# Minibinder variants against a TfoX N-terminal domain protein

The starting design was a helical minibinder of 69 residues, set against the strands and loops of a TfoX N-terminal domain-containing protein from Pseudomonadota. All structures and binding outcomes described here were predicted by computation, and none was measured.

Target sequence: MVAKSRKMIEGDVALSHGEELFAQLASFYATPQTEYPVERAKLFGFDCLRINGKVFAKLHNGHLVMKLPANRIEALVDSAQVSAYEHRGRVLKEWGVIESSKDIISLAEEARGFAGN

Starting binder sequence: QTRLEREVEENIRYFAEMIRYDEDKLVRAFRTGASRRFREVFTRNYLKQKRGEYTPADDEEDFDAVEAL

The two are predicted to dock like this:
């Protein structure tokens, strides 16, 4: 019980892995971009990133979820970089749970391009 | 078509995708006003989302409005 632990005066809340990745993306897109402005919004209870009103990334129960073409999702699942995403018991083939932090900005740019055309 | 209406339509498309419903059918229902409840519910709840006031009960209301079509 007397382990050396710092008492937090102001509560820092530990972020899950997915929350940290989402925060990284949100920070990257926070700089105004004149060509493709990305908007952060809370839709249906989830923090989201969207382009021209189209959601391409969201935070669901501490997991970063992205919209990508179905064949891209399949490939990333096959390499264990992404897991299948379900919503209300339905597998959504163009959405995947991001498991790896590697090249996350590049992957988010793929998602933004896919959703925004 | 107003900016608000375009924003609500995109939100409806996203919702339809998440529940695997035909997006174009929902957008047509919104545009034509075939169901006053559906149109009013989704417009009101979108505005609640923008204000950070959206709740799980609102989510169920949105789902119920779609089921009632």

Binder helix 1 supplied most of the interface. Its N11, Y14 and F15 gathered around target F44, joined by Q49 from helix 3 and Y54 from a loop. Binder E10 and E17 formed salt bridges with target K54 and K67, respectively, while binder M18 lay against target H87, L92 and W95. On helix 4, D59 and F63 both met target R88.

Each mutant was made from, and compared with, the best design at that point, called the baseline.

## Around target F44 and R88

After F15I, the binder was predicted to bind far more loosely. F15, on helix 1, had rested against target F44, and the isoleucine mutant could not be placed reliably on the target. A shorter, branched side chain probably could not replace the contact between two aromatic rings.

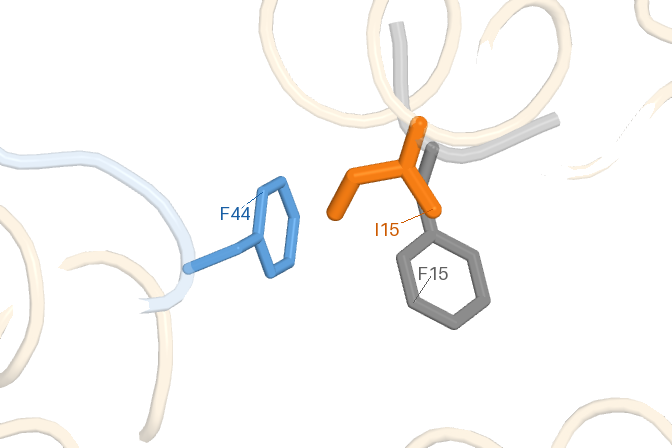
F15I laid onto the earlier pose beside target F44, with the old side chain in gray, the new one in orange and the target in blue. Dashes in these pictures mark polar contacts in a single prediction; the text counts only contacts that most of the models share.

The F63V mutant was classed as affinity-enhancing in the prediction and became the baseline. The helix 4 phenylalanine had leaned on target R88, which valine only grazed, and binder E10 gained a contact with target G53. A smaller residue here may have let the binder settle more comfortably.

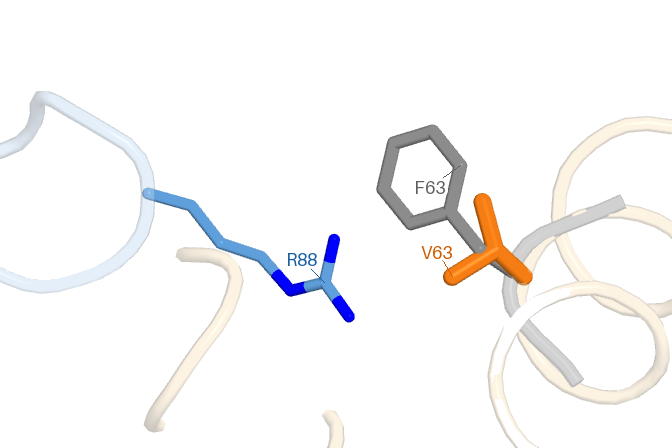
F63V beside target R88.

As a variant of this baseline, F15V was a much weaker predicted binder. It again removed the ring that met target F44, and no dependable binding arrangement emerged. Like isoleucine, valine probably lacked the reach and flat face needed there.

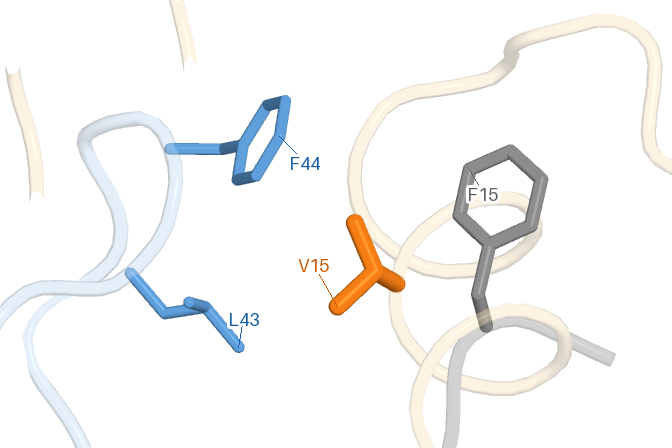
F15V with target L43 and F44.

After D59F, binding was expected to be much looser. Position 59, on helix 4, traded its salt bridge with target R88 for packing against target F44, F46 and H87. The binder shifted, bringing its M18 onto target F44 and F46 but separating its E10 from target G53 and K54, and its Y14 from target V55. In this background, the new packing apparently did not repay those losses.

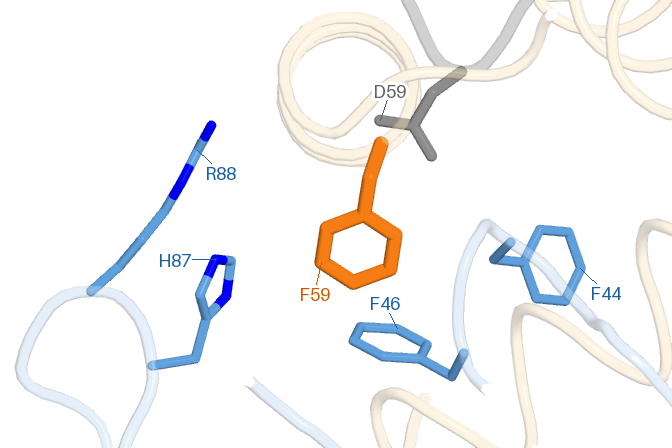
D59F among target F44, F46, H87 and R88.

The prediction classed V63W as strongly affinity-reducing. Valine had just brushed target R88, and with tryptophan the binder's placement became uncertain. Together with F63V, this suggested that the position accommodated large rings poorly.

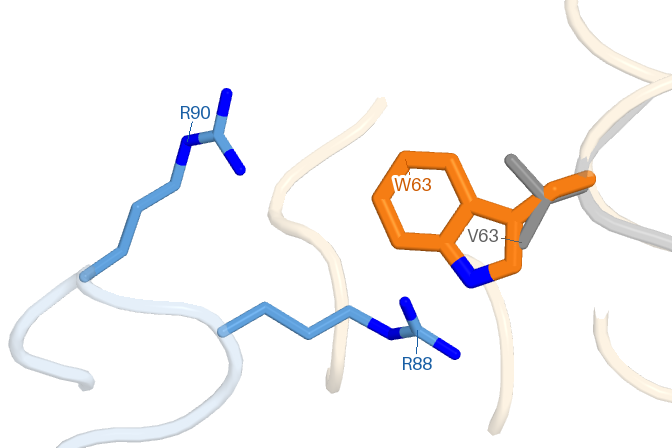
V63W laid onto the earlier pose near target R88 and R90.

Relative to the baseline, Q49Y was modelled as a far weaker binder. The helix 3 glutamine had lain against target L43 and F44, whereas the mutant gave no trustworthy complex. A rigid ring may have been too bulky for a space that suited a slim, flexible side chain.

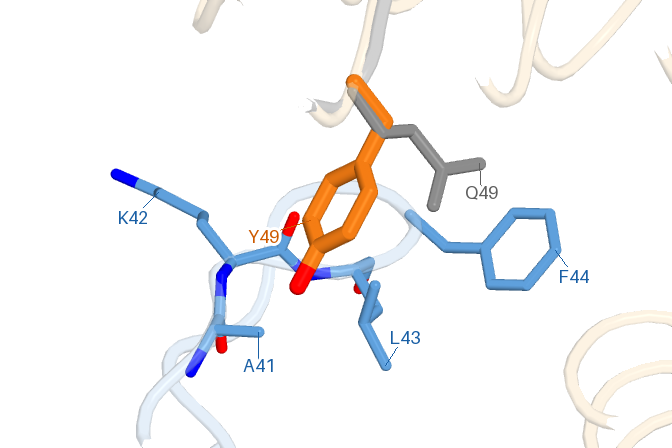
Q49Y laid onto the earlier pose by target A41, K42, L43 and F44.

## Helix 1 and the adjoining loop

After E17W, the binder was predicted to hold much more loosely. E17 had formed a salt bridge with target K67 and a hydrogen bond with target W95, although it also sat near the like charge of target E94. The mutant had no convincing bound position, plausibly because it gave up those polar interactions while adding bulk.

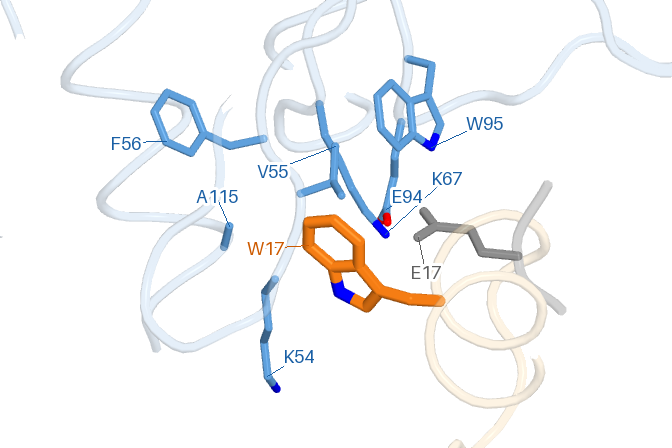
E17W with nearby target residues, including K67, E94 and W95.

F15W was computed to be strongly affinity-reducing. Its position on the target was unresolved, even though the residue facing target F44 remained aromatic. With isoleucine, valine and tryptophan all faring poorly, the site seemed to need the particular size and shape of phenylalanine.

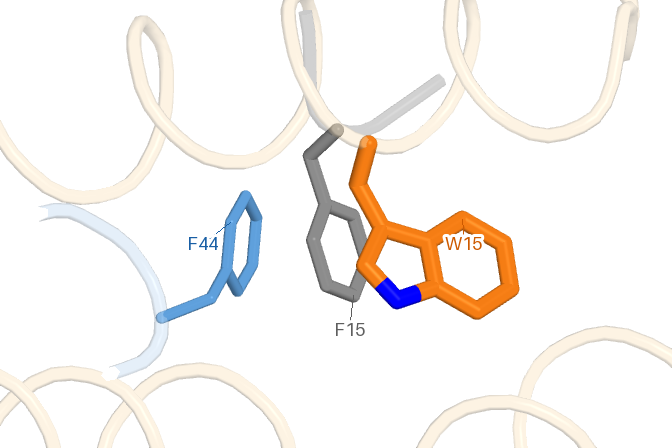
F15W beside target F44.

Compared with the baseline, E17I was a far weaker binder in the prediction. Isoleucine still touched target W95 but lost the hydrogen bond to it and the salt bridge to target K67. Binder Y14 also lost its hydrogen bond to target K58. Both substitutions at position 17 suggested that hydrophobic contact could not stand in for the carboxylate.

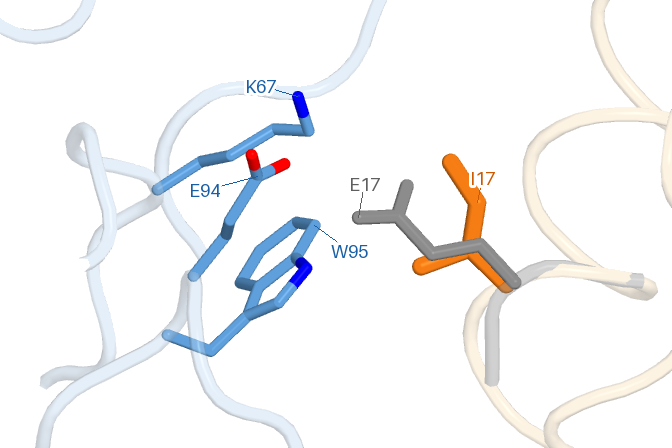
E17I among target K67, E94 and W95.

After R20E, the binder was expected to bind about as before, and the mutation was not kept. The loop arginine had contacted target R90 and L92 and hydrogen-bonded to the V91 backbone. Glutamate instead made hydrogen bonds with target R90, K93 and E94 and lay against L92, K93 and W95, close to the negative charge of E94. As the binder shifted, its Y14 exchanged a hydrogen bond to target K58 for ones to R50 and G53, and its E10 lost the salt bridge. Gains and losses appeared to cancel.

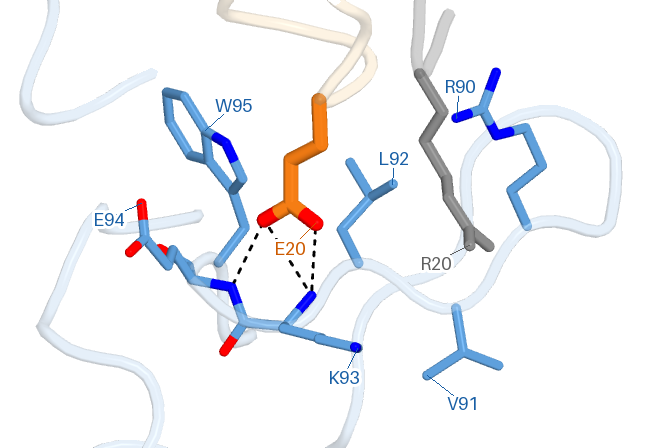
R20E along target residues R90 to W95.

M18S fell in the strongly affinity-reducing class by prediction. The helix 1 methionine had nestled against target H87, L92 and W95, and the serine mutant could not be positioned with confidence. Serine was probably too short and polar to cover that largely hydrophobic patch.

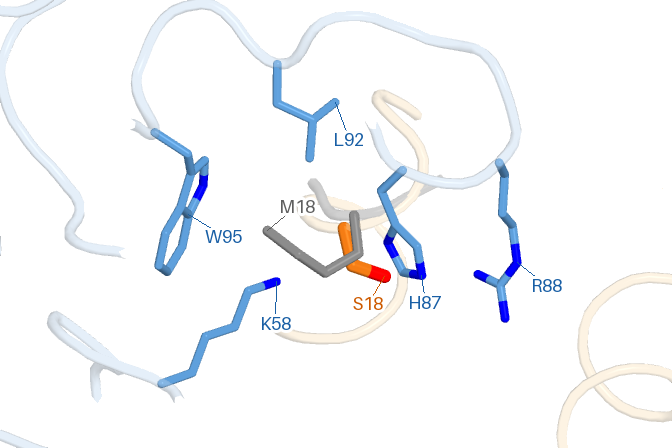
M18S with target K58, H87, R88, L92 and W95.

## The target loops at F44 and G53

As a variant of the baseline, Y54L was a much weaker predicted binder. This binder loop tyrosine had been one of the rings around target F44, and replacing it left the binding mode uncertain. Leucine kept the hydrophobic character, so the ring's shape or reach may have mattered.

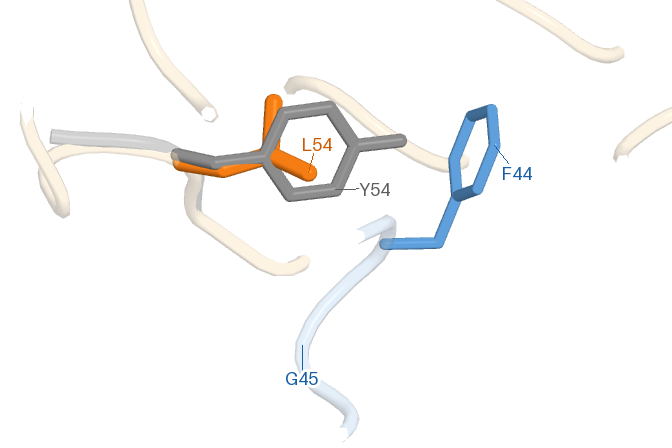
Y54L laid onto the earlier pose beside target F44 and G45.

After E10S, predicted binding was far looser. Serine stayed against target G53 and hydrogen-bonded to its backbone, but the salt bridge to target K54 was gone. Elsewhere on helix 1, Y14 reached target F46, and E7 paired with target R50 while approaching the like-charged target E39. These changes apparently did not compensate for the lost charge pair.

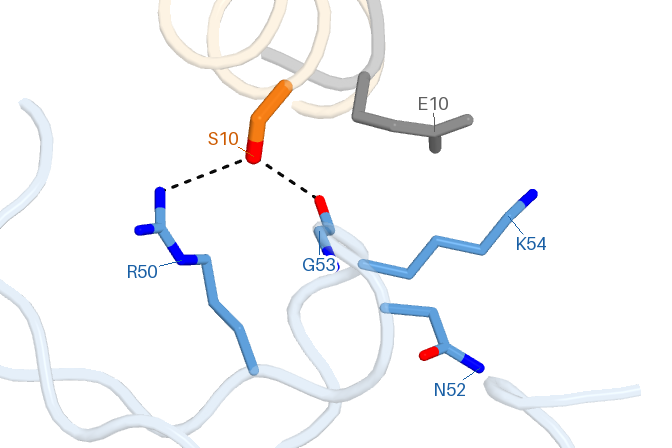
E10S near target R50, N52, G53 and K54.

The Y14Q mutant was predicted to be sharply affinity-reducing. From helix 1, the tyrosine had spanned target F44, V55 and W95 and hydrogen-bonded to target K58. No reliable complex emerged with glutamine, which can form hydrogen bonds but presumably could not supply the broad packing surface.

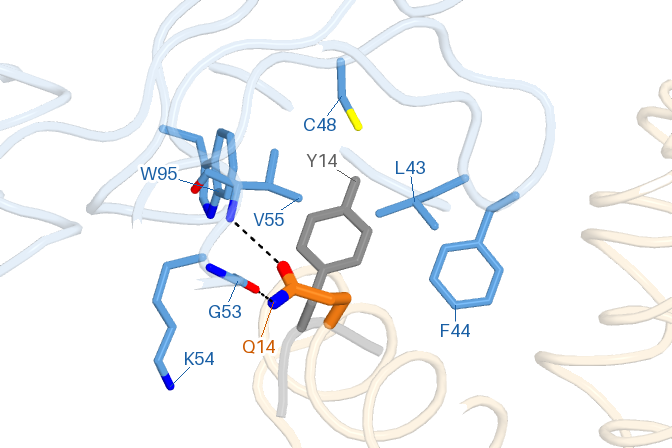
Y14Q with surrounding target residues, including F44, V55 and W95.

Against the baseline, Q49W was computed to be a far weaker binder. It put an even larger ring where glutamine had met target L43 and F44, and as with Q49Y, the binder had no clear placement. Crowding was a plausible cause in both cases.

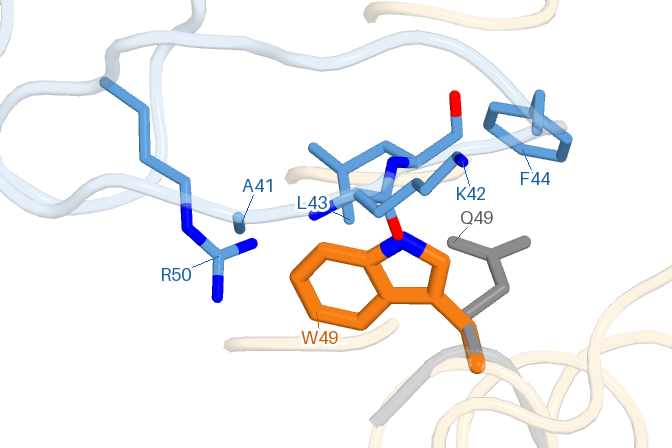
Q49W laid onto the earlier pose near target A41 to F44 and R50.

## Around target F46 and H87

After I19F, the binder was predicted to bind more tightly, and this mutant became the baseline. Isoleucine, at the end of helix 1, had only skimmed target R88 and R90. Phenylalanine reached target F44, F46 and H87 and made a backbone hydrogen bond with target R90. The binder shifted, bringing its M18 onto target L43 and F44, at the cost of the bonds from its E10 to target K54 and its Y14 to target K58. Filling the aromatic patch probably outweighed those losses.

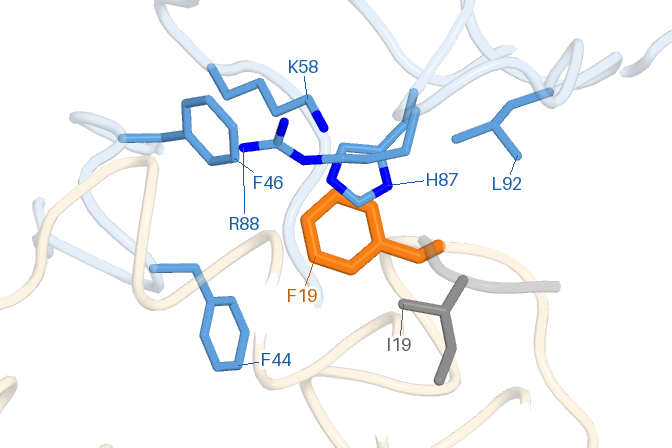
I19F with nearby target residues, including F44, F46 and H87.

On this baseline, D59F was classed as affinity-enhancing by prediction and was carried forward. Aspartate had hydrogen-bonded to target H87 and paired with target R88, whereas phenylalanine lay against target F44 and F46. Binder E17, M18 and Y21 gained hydrogen bonds to target V55, K58 and H87, respectively, although binder Y14 left target F44. The same mutation had fared much worse earlier, and the two backgrounds differed only by I19F. Possibly F19 had already repositioned the binder, so the second ring could join the cluster at little cost.

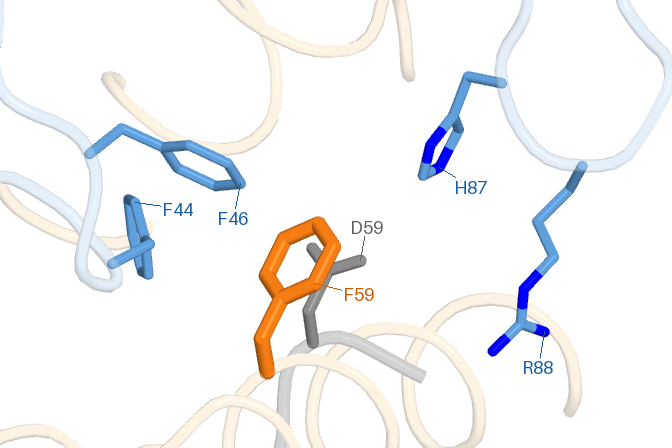
D59F with target F44, F46, H87 and R88.

As a variant of the new baseline, F19L was a much weaker predicted binder. Leucine retained the backbone hydrogen bond to target R90 but lost the packing against target F46 and H87. Binder Y14 returned to target F44 while losing its hydrogen bonds to target R50 and G53. Since phenylalanine outperformed both isoleucine and leucine, its ring seemed to be what suited this patch.

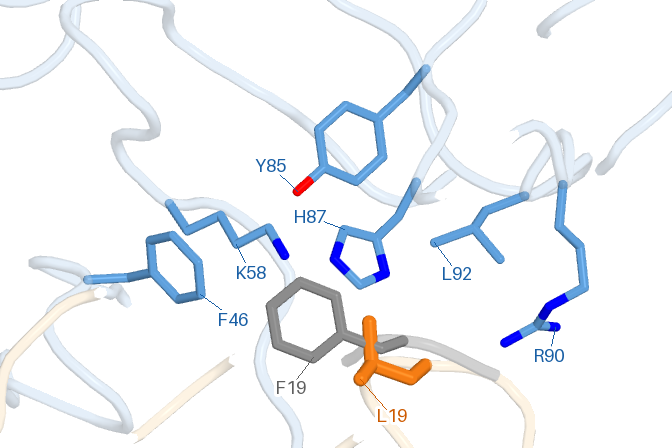
F19L with nearby target residues, including F46, H87 and R90.

After V63T, the binder was expected to bind much as before, so valine stayed. Both residues lay against target H87 and R88. Binder Y21 and E60 gained hydrogen bonds to target R90 and R88, respectively, while binder Q49 and F59 lost their packing on target F44. Threonine resembles valine in shape, suggesting that size mattered more than polarity here.

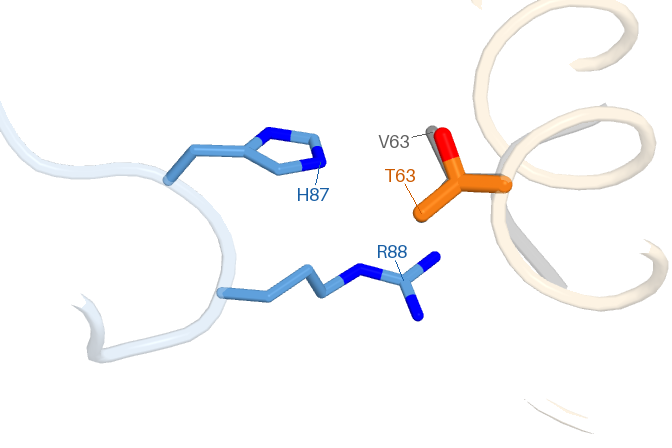
V63T beside target H87 and R88.

## The interface as a whole

The best design carried I19F/D59F/F63V and was predicted to bind far better than the start, with a confidently modelled interface.

Final binder sequence: QTRLEREVEENIRYFAEMFRYDEDKLVRAFRTGASRRFREVFTRNYLKQKRGEYTPADFEEDVDAVEAL

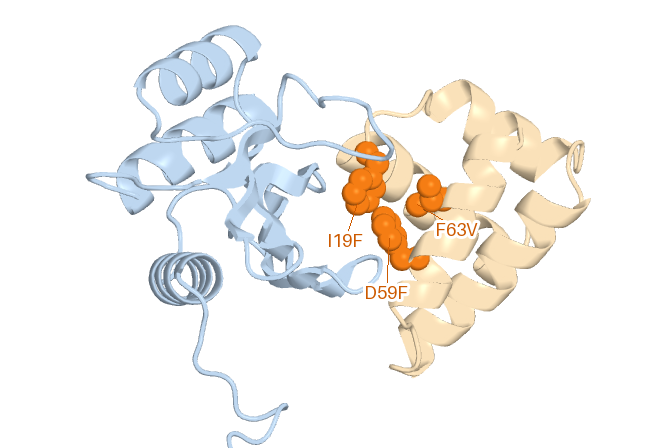
The final complex, with the target in pale blue, the binder in pale orange and the side chains that differ from the start as orange spheres.

The predictions favored a binder that enclosed target F44 and F46 in aromatic and hydrophobic side chains. That meant phenylalanine at binder positions 15 and 19, tyrosine at 54 and methionine at 18, with tyrosine at 14 packing and hydrogen-bonding alongside. Phenylalanine at 59 was favored only with F19 present.

Around this core, they favored glutamate at 17 facing target K67, glutamine at 49, and a compact valine or threonine at 63. Glutamate at 10 was preferred to serine while it paired with target K54, and position 20 tolerated a charge reversal. The changes to avoid were large rings at 49 or 63, hydrophobic replacements at 17, serine at 18, tryptophan at 15, and loss of the ring at 14, 15, 19 or 54.